User: Which surface of the DUF4136 domain-containing protein from Shewanella does this 71-residue minibinder cover?

Target: MSRLLFLLLCGMPLYVNACGVHQDAGFSFVSEPGSLPIFERIIHERQHGTFSNLDKPEHFKLYSFTNALSKSDQQMSFSLFEAVKGHYSEILFSEMIVVQERASMPSSSDLLLISELDVLDALASKQLSWPDAKSQGLVRINGLPQDIAMLDKWFSDLFPSDRVN

Starting binder: QPVTYDFSGYNLIGKRRVLKRSDDSGELYIETRYYLRDKKDVDGRDIYVLAAYQDKDTGRYHVTFYKDLNQ

Modelled complex:
């Protein structure tokens, strides 16, 4: 029995080398449920140049998306979490679409779109459909199941896949 | 307000789950680490720039971003 425990000592040096290192003290923040897979996928797509809008100013990307929303008859307000930037905003419908920063963390019941502005701009410019954005892991909706289903249907209708007639 | 980084300049090669113990509470937790693809330290060890663990109660991630001093 005790002789088999000596074999555990031979594994310990490999454990230390497998952990890796970091170079500096970091910055810490809080991110939303399910946001890390979205973050990973967006970083991958940026590195491969999937979207031709990387150099486009962020306010133009946001405007492109909100302009596309304004052309729809649907009027659902929701929050946005930019998964790479860690930034929260609200997209509010009234006489016009208003975008503002959130003062507080969203609750688990708040309707929250998780993505990034380059993805949203790609939807608005028809470079990407909503079904493809979902299947590629570029977007996520958090919130109550009924609200998720309504926003998902709205974006499926607004950013459809191309079809041969 | 939190300071965030744009990771578009980083080429990540994978992730590893590491079991850790909290210095403050003594509780065990799983940390997910994300490593640079194209860089190692002077001793040939993998470098990670992002580490995250999930809060079991809220499902939110506590994320730490480490700058690569050699960039």
């Amino acid at each position: 029995m005790s002789r088999l425990l000596f074999l555990l000592l031979c594994g310990m040096p490999l454990y230390v080398n497998a952990c890796g290192v970091h170079q500096d003290a970091g910055f810490s923040f809080v991110s939303e449920p399910g946001s890390l897979p979205i973050f990973e996928r967006i970083i991958h797509e940026r590195q491969h140049g999937t979207f031709s809008n990387l150099d486009k100013p962020e306010h133009f990307k946001l405007y492109s998306f909100t302009n596309a929303l304004s052309k729809s008859d649907q009027q659902m307000s929701f929050s946005l979490f930019e998964a790479v930037k860690g930034h929260y905003s609200e997209i509010l419908f009234s006489e016009m679409i208003v975008v503002q920063e959130r003062a507080s963390m969203p609750s688990s019941s708040d309707l929250l779109l998780i993505s990034e502005l380059d993805v949203l701009d790609a939807l608005a410019s028809k470079q990407l459909s909503w079904p493809d954005a979902k299947s590629q892991g570029l977007v996520r909706i958090n919130g109550l199941p009924q609200d998720i289903a309504m926003l998902d249907k709205w974006f499926s209708d607004l950013f459809p896949s191309d079809r041969v007639n | 307000q939190p300071v965030t980084y744009d990771f578009s300049g980083y080429n990540l090669i994978g992730k590893r789950r590491v079991l850790k113990r909290s210095d403050d509470s003594g509780e065990l937790y799983i940390e997910t680490r994300y490593y640079l693809r194209d860089k190692k330290d002077v001793d040939g060890r993998d470098i990670y720039v992002l580490a995250a663990y999930q809060d079991k109660d809220t499902g939110r991630y506590h994320v730490t971003f480490y700058k690569d001093l050699n960039q």

Expert: It pairs with a target strand running from F27 to S31 and covers the neighboring helix and loops. All structures and binding effects here are computed, not measured. Each step makes substitutions in the binder and is compared with the reference, the best design so far.

User: Binder L50, in strand 3, rests against target F39. Does L50R weaken or strengthen binding?

Expert: Neither; predicted binding is about steady, so leucine stays. The pose shifts, and arginine keeps F39 while hydrogen bonding to the target backbone at A83 and V84. Lost contacts with target A18 and C19 may offset that gain.

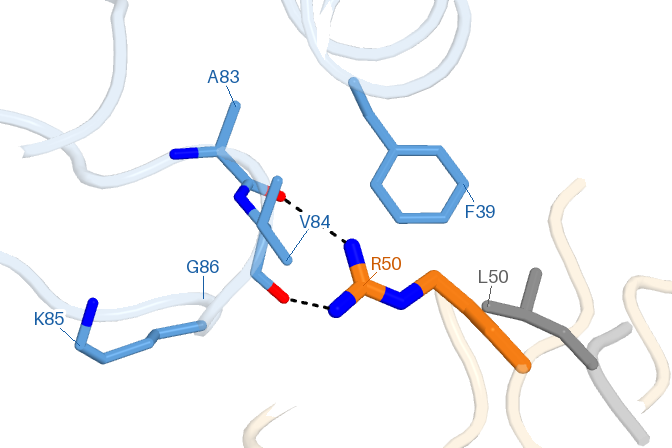
L50R, with the old side chain gray, the new one orange, and target F39, A83 and V84 blue. Each close-up shows one of several predicted models, with close polar atoms joined by dashes; some don't hold up in repeat predictions, and the text doesn't count them.

User: In strand 3, Y48 lies against target G20, V21 and H22, pairing backbones with V21. Does Y48L hurt or help?

Expert: It is predicted to hurt and is dropped. No reliable pose emerges, but leucine may be too small to replace the ring along this loop.

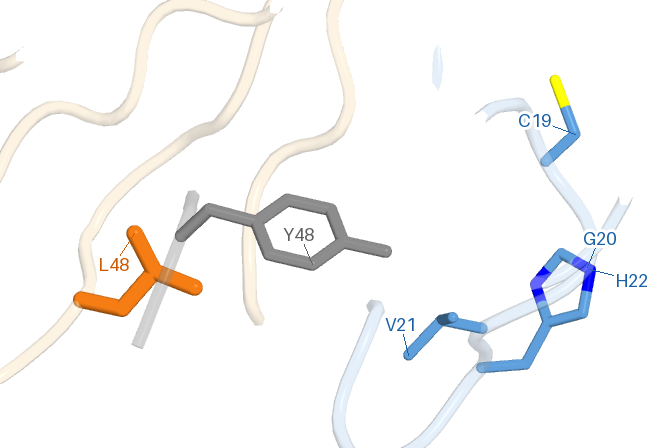
Y48L beside target G20, V21 and H22.

User: Y35, in strand 2, touches target C19 and hydrogen bonds to its backbone. Would Y35F improve, impair or maintain binding?

Expert: It is expected to improve binding and becomes the reference. Phenylalanine settles against target G20, while binder L50 loses target F39. The hydroxyl's bond appears dispensable, perhaps because it barely repays the cost of shedding water.

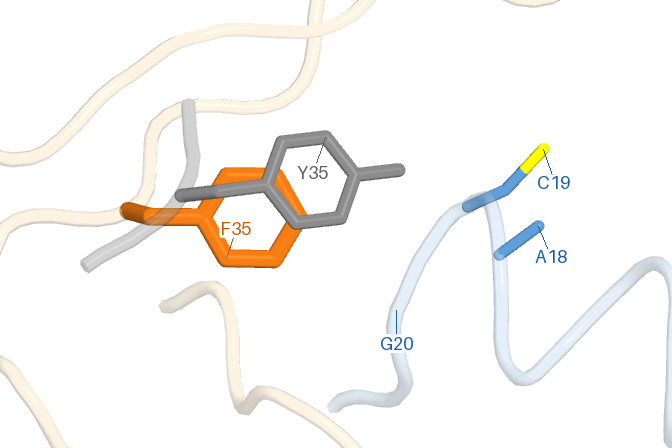
Y35F beside target A18, C19 and G20.

User: P2, in the N-terminal loop, only grazes target Y88 and R102 through M105. Which way does binding move with P2I?

Expert: Upward in the prediction, and I2 is carried forward. Isoleucine nestles against target Y88, S104 and M105. Its branched hydrocarbon probably reaches aromatic and methionine surfaces that compact proline leaves uncovered.

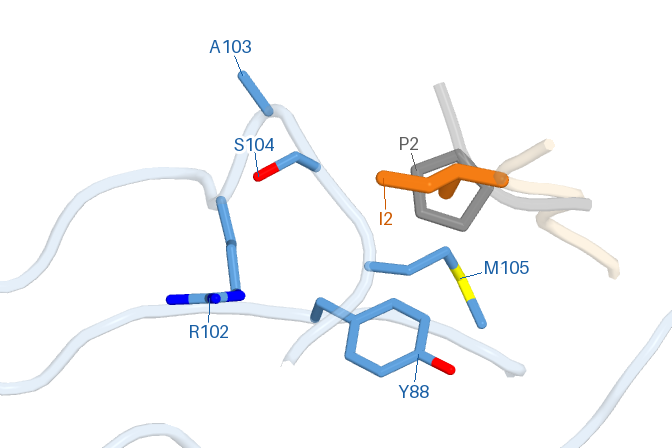
P2I beside target Y88, S104 and M105.

User: R60, in strand 4, touches target V30 and P33, forms a salt bridge with E32 and hydrogen bonds to the P106 backbone. Does R60K weaken or strengthen binding?

Expert: It greatly weakens predicted binding, so arginine stays. Lysine keeps V30 and P33 but loses the salt bridge and hydrogen bond. Positive charge alone seems insufficient without arginine's reach and broad hydrogen-bonding group.

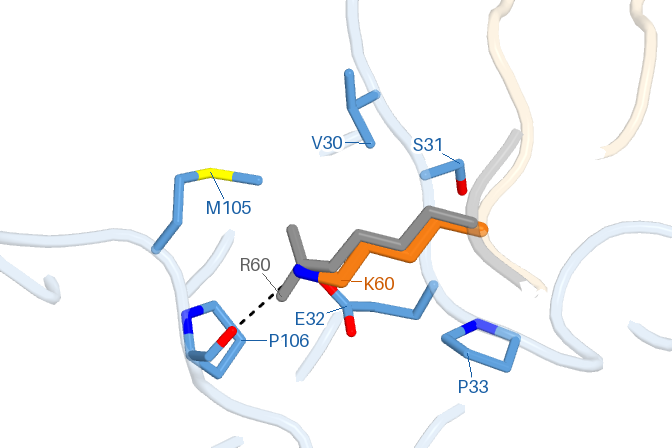
R60K beside target V30, E32, P33 and P106.

User: L19, in strand 1, has no consistent target contact. Does L19I hurt or help?

Expert: It hurts badly in the model and is discarded. Isoleucine finds no lasting contact either, and binder I2, N11 and L12 lose packing elsewhere. Branching nearer the backbone might disturb the fold, but the contacts establish no cause.

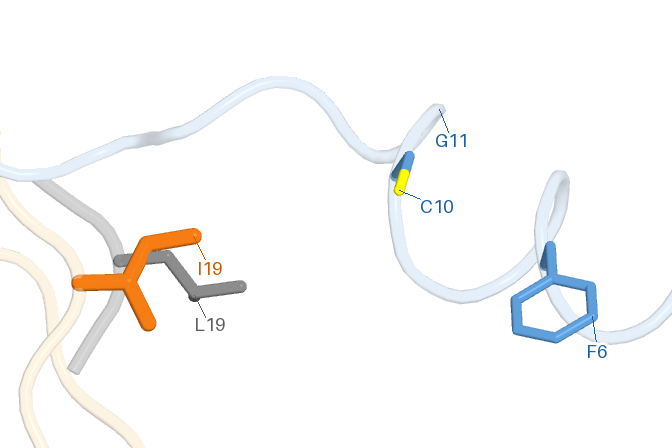
L19I with target F6, C10 and G11.

User: Loop residue D6 now leans on target K85. Estimate whether D6E improves, impairs or maintains binding.

Expert: A large impairment is predicted, so D6 remains. The pose shifts, glutamate lies near target E58, and binder I2 leaves target S104 and M105. The longer side chain may bring like charges too close.

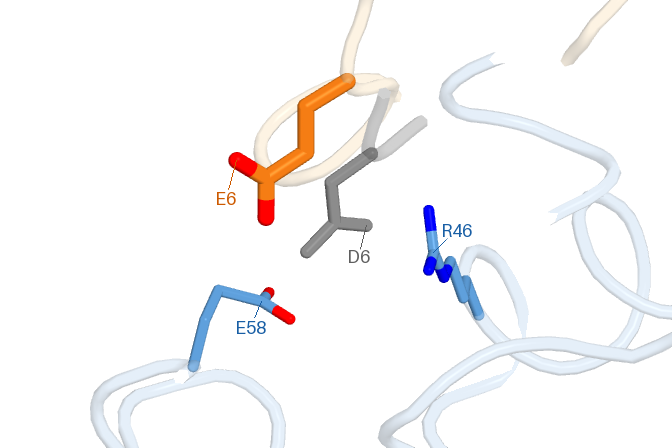
D6E with target R46 and E58, the old binder laid onto the new pose.

User: Its neighbor Y5 touches target F29 and pairs backbones with K85. What direction does Y5F take?

Expert: Downward: modelled binding deteriorates, and the reference stands. Phenylalanine keeps the backbone bond but loses F29, and binder F7 loses its backbone bond to target V84. A polar group on the ring may help position this loop.

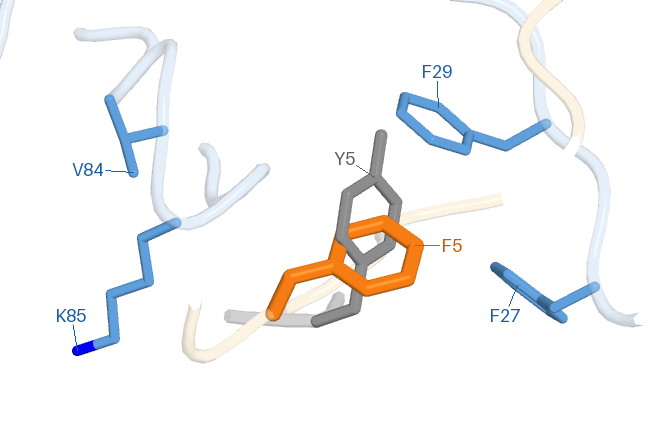
Y5F beside target F27, F29, V84 and K85.

User: F65, in strand 4, both rests on target F27 and pairs with its backbone. Does F65Y weaken or strengthen binding?

Expert: It sharply weakens computed binding and is not kept. There is no dependable pose to inspect, though the added hydroxyl may be costly to bury in a nonpolar spot.

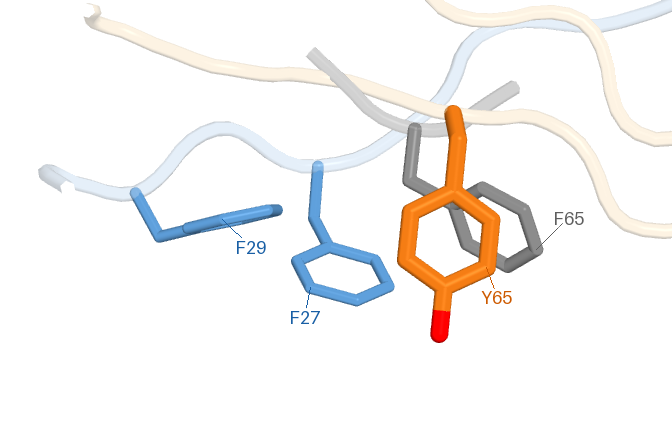
F65Y with target F27 and F29, the variant laid onto the earlier pose.

User: L12, in strand 1, touches target E40 and makes a backbone hydrogen bond to Q47. Binder G59, in strand 4, skims target P33 and G34. Do L12H and G59Y together hurt or help?

Expert: They are predicted to hurt greatly, and neither is kept. The pose is uncertain. Lost hydrophobic packing or crowding by tyrosine could be responsible, but their effects cannot be separated.

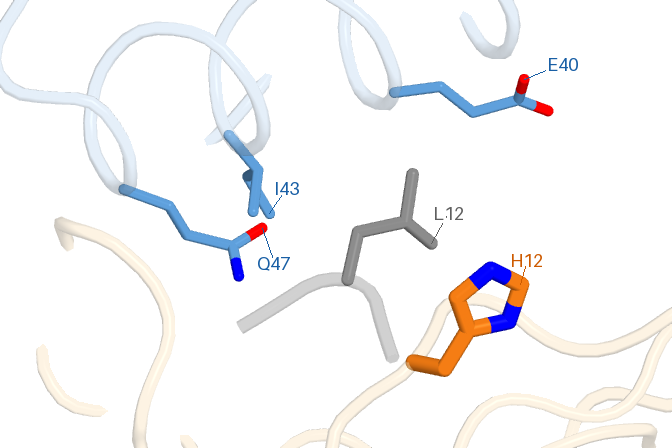
L12H with target E40, I43 and Q47, the variant laid onto the earlier pose.

User: L36, in strand 2, just brushes target F39. Would L36N improve, impair or maintain binding?

Expert: It is expected to impair binding severely, so leucine stays. Asparagine holds no target contact, the pose shifts, and binder I2 leaves target Y88, S104 and M105. Leucine may support the binder's sheet in a way polar asparagine cannot.

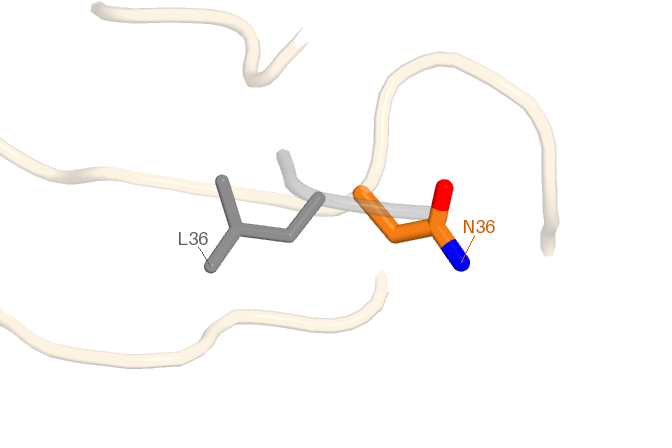
L36N, with the old binder laid onto the new pose.

User: Y66, in strand 4, sits against target H22 and A25. Which way does Y66H move binding?

Expert: Steeply downward in the model, so it is dropped. Histidine only grazes A25, and the pose shifts. Its smaller, more polar ring probably covers this target loop less well.

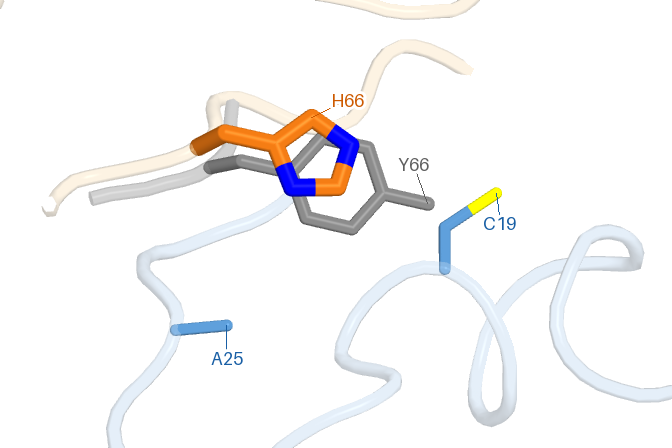
Y66H with target C19 and A25, the old binder laid onto the new pose.

User: Y48 still lies along target G20, V21 and H22. Does Y48V weaken or strengthen binding?

Expert: Predicted binding is far weaker, and tyrosine stays. Valine touches V21 and makes a backbone hydrogen bond to target Q23, but loses G20 and H22. Together with Y48L, this suggests that a broad ring suits the position.

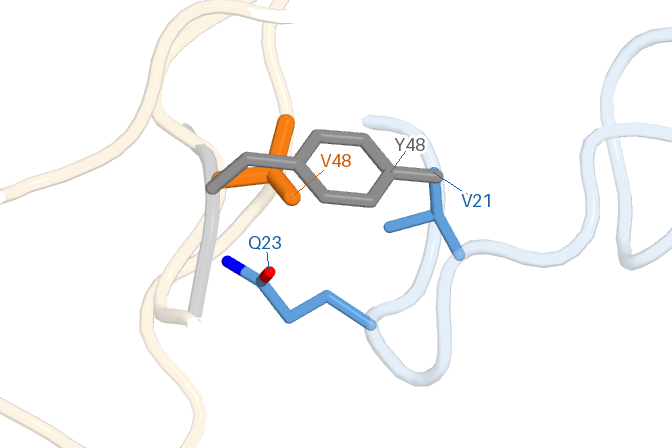
Y48V with target V21 and Q23, the old binder laid onto the new pose.

User: R60 bonds to target E32 and P106 while touching V30 and P33. Does R60M hurt or help?

Expert: It hurts computed binding greatly and is discarded. Methionine lies against V30, E32 and P33 without the polar bonds. Lysine loses those too, which suggests they are arginine's main contribution.

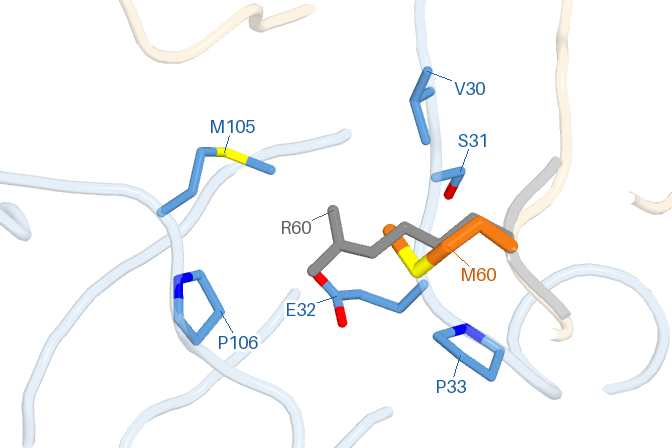
R60M beside target V30, E32, P33 and P106.

User: R17, in strand 1, makes no lasting contact with the target. Estimate whether R17L improves, impairs or maintains binding.

Expert: A large improvement is predicted, making this the reference. Leucine also lacks a consistent contact, but the pose shifts. Binder Y34 and A52 gain target L36, while binder V18 and F35 leave target C19 and G20, and binder L12 leaves target E40. The benefit seems indirect, perhaps from better seating against the helix.

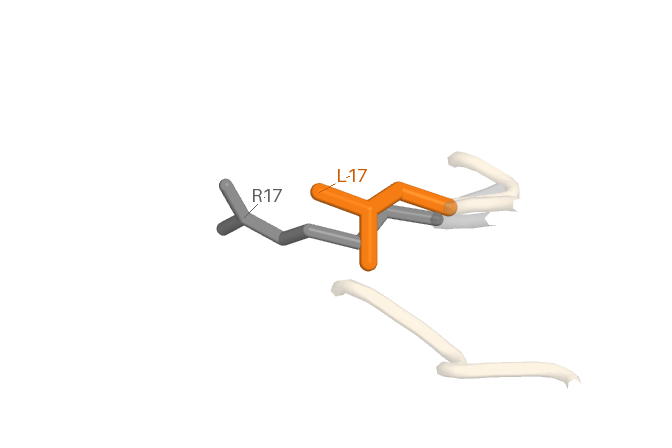
R17L, with the old binder laid onto the new pose.

User: K67, in strand 4, forms a salt bridge with target D24. What direction does binding take with K67V?

Expert: Sharply downward in the prediction, so lysine remains. No convincing pose emerges. Valine cannot pair with aspartate's charge, which plausibly explains the loss.

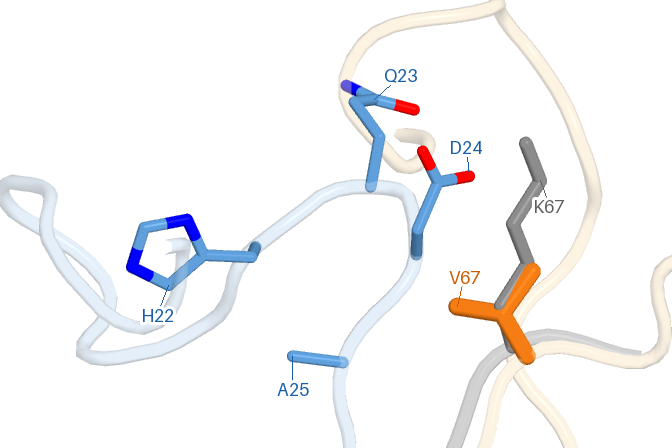
K67V with target H22 through A25, the variant laid onto the earlier pose.

User: V63, also in strand 4, rests on target F29 and pairs with its backbone. Does V63E weaken or strengthen binding?

Expert: It greatly weakens modelled binding and is dropped. The binder cannot be placed reliably, but burying a charge against phenylalanine probably destabilizes the strand pairing.

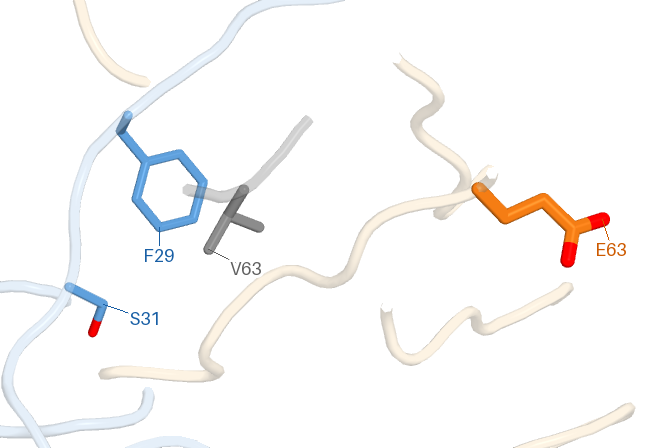
V63E with target F29 and S31, the variant laid onto the earlier pose.

User: D6 still touches target K85. Does D6N hurt or help?

Expert: Neither, by prediction, so the reference keeps D6. Asparagine, similar in size but neutral, preserves the K85 contact. The charge appears unnecessary, and glutamate's trouble may lie in carrying it farther out.

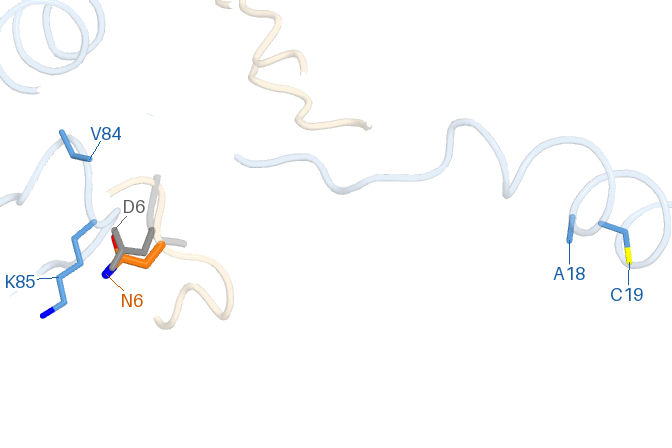
D6N beside target V84 and K85.

User: Y5 now touches target F27, F29, K85 and G86, pairing backbones with K85. Binder R33, in strand 2, has no regular target contact. Would Y5H with R33Q improve, impair or maintain binding?

Expert: The pair is expected to improve binding, and both are kept. H5 retains only F27, and Q33 has no regular contact. Binder T4 gains a hydrogen bond to the target G86 backbone and packing against Y88, while binder S8 loses its bond to target R46. The loop may settle more favorably, but neither substitution can be credited alone.

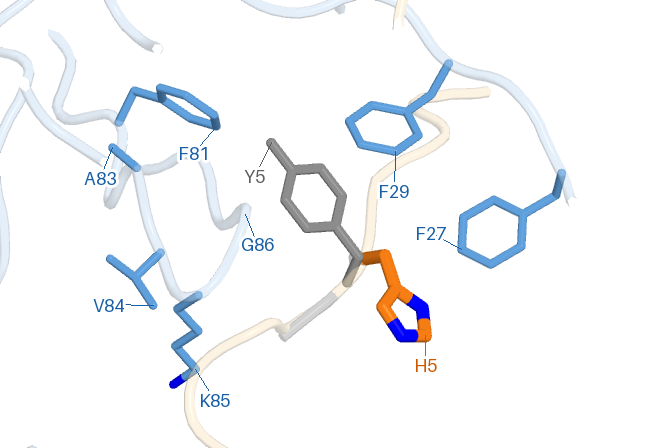
Y5H beside target F27, F29, K85 and G86.

User: Which design is best overall?

Expert: The one carrying P2I, Y5H, R17L, R33Q and Y35F, which is predicted to bind far better than the start, with a confidently modelled interface.

Final binder: QIVTHDFSGYNLIGKRLVLKRSDDSGELYIETQYFLRDKKDVDGRDIYVLAAYQDKDTGRYHVTFYKDLNQ

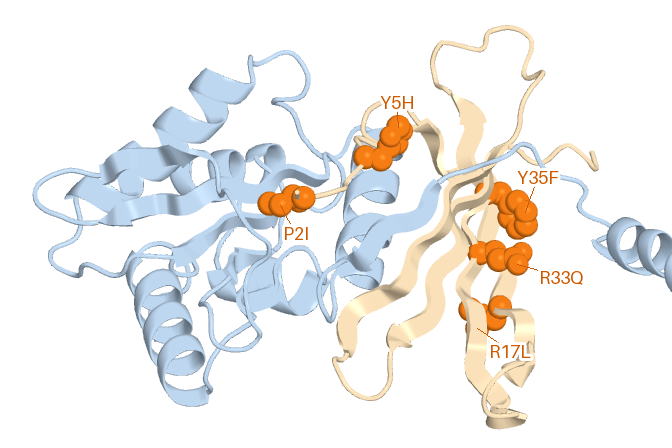
The final complex, with the target pale blue, the binder pale orange, and side chains that differ from the start as orange spheres.

User: What does this target want from a binder?

Expert: The predictions favor a strand in which binder Y61, V63 and F65 pair with target S31, F29 and F27, with nonpolar side chains at 63 and 65. They favor arginine at 60 to reach target E32 and P106, and isoleucine at 2 against target Y88 and M105. Hydrophobic binder residues F7, L12, Y34, L50 and A52 cover the helix, while binder K15 and Y34 bond to target E40.

Other preferences lack a consistent contact in the final complex: leucine at binder positions 17, 19 and 36, phenylalanine at 35, tyrosine at 48 and 66, and lysine at 67. Binder H5 and Q33 are supported only as a pair. The predictions argue against smaller side chains at 48 or 66, glutamate at 6 or 63, a hydroxyl at 65, and lysine or methionine in place of R60.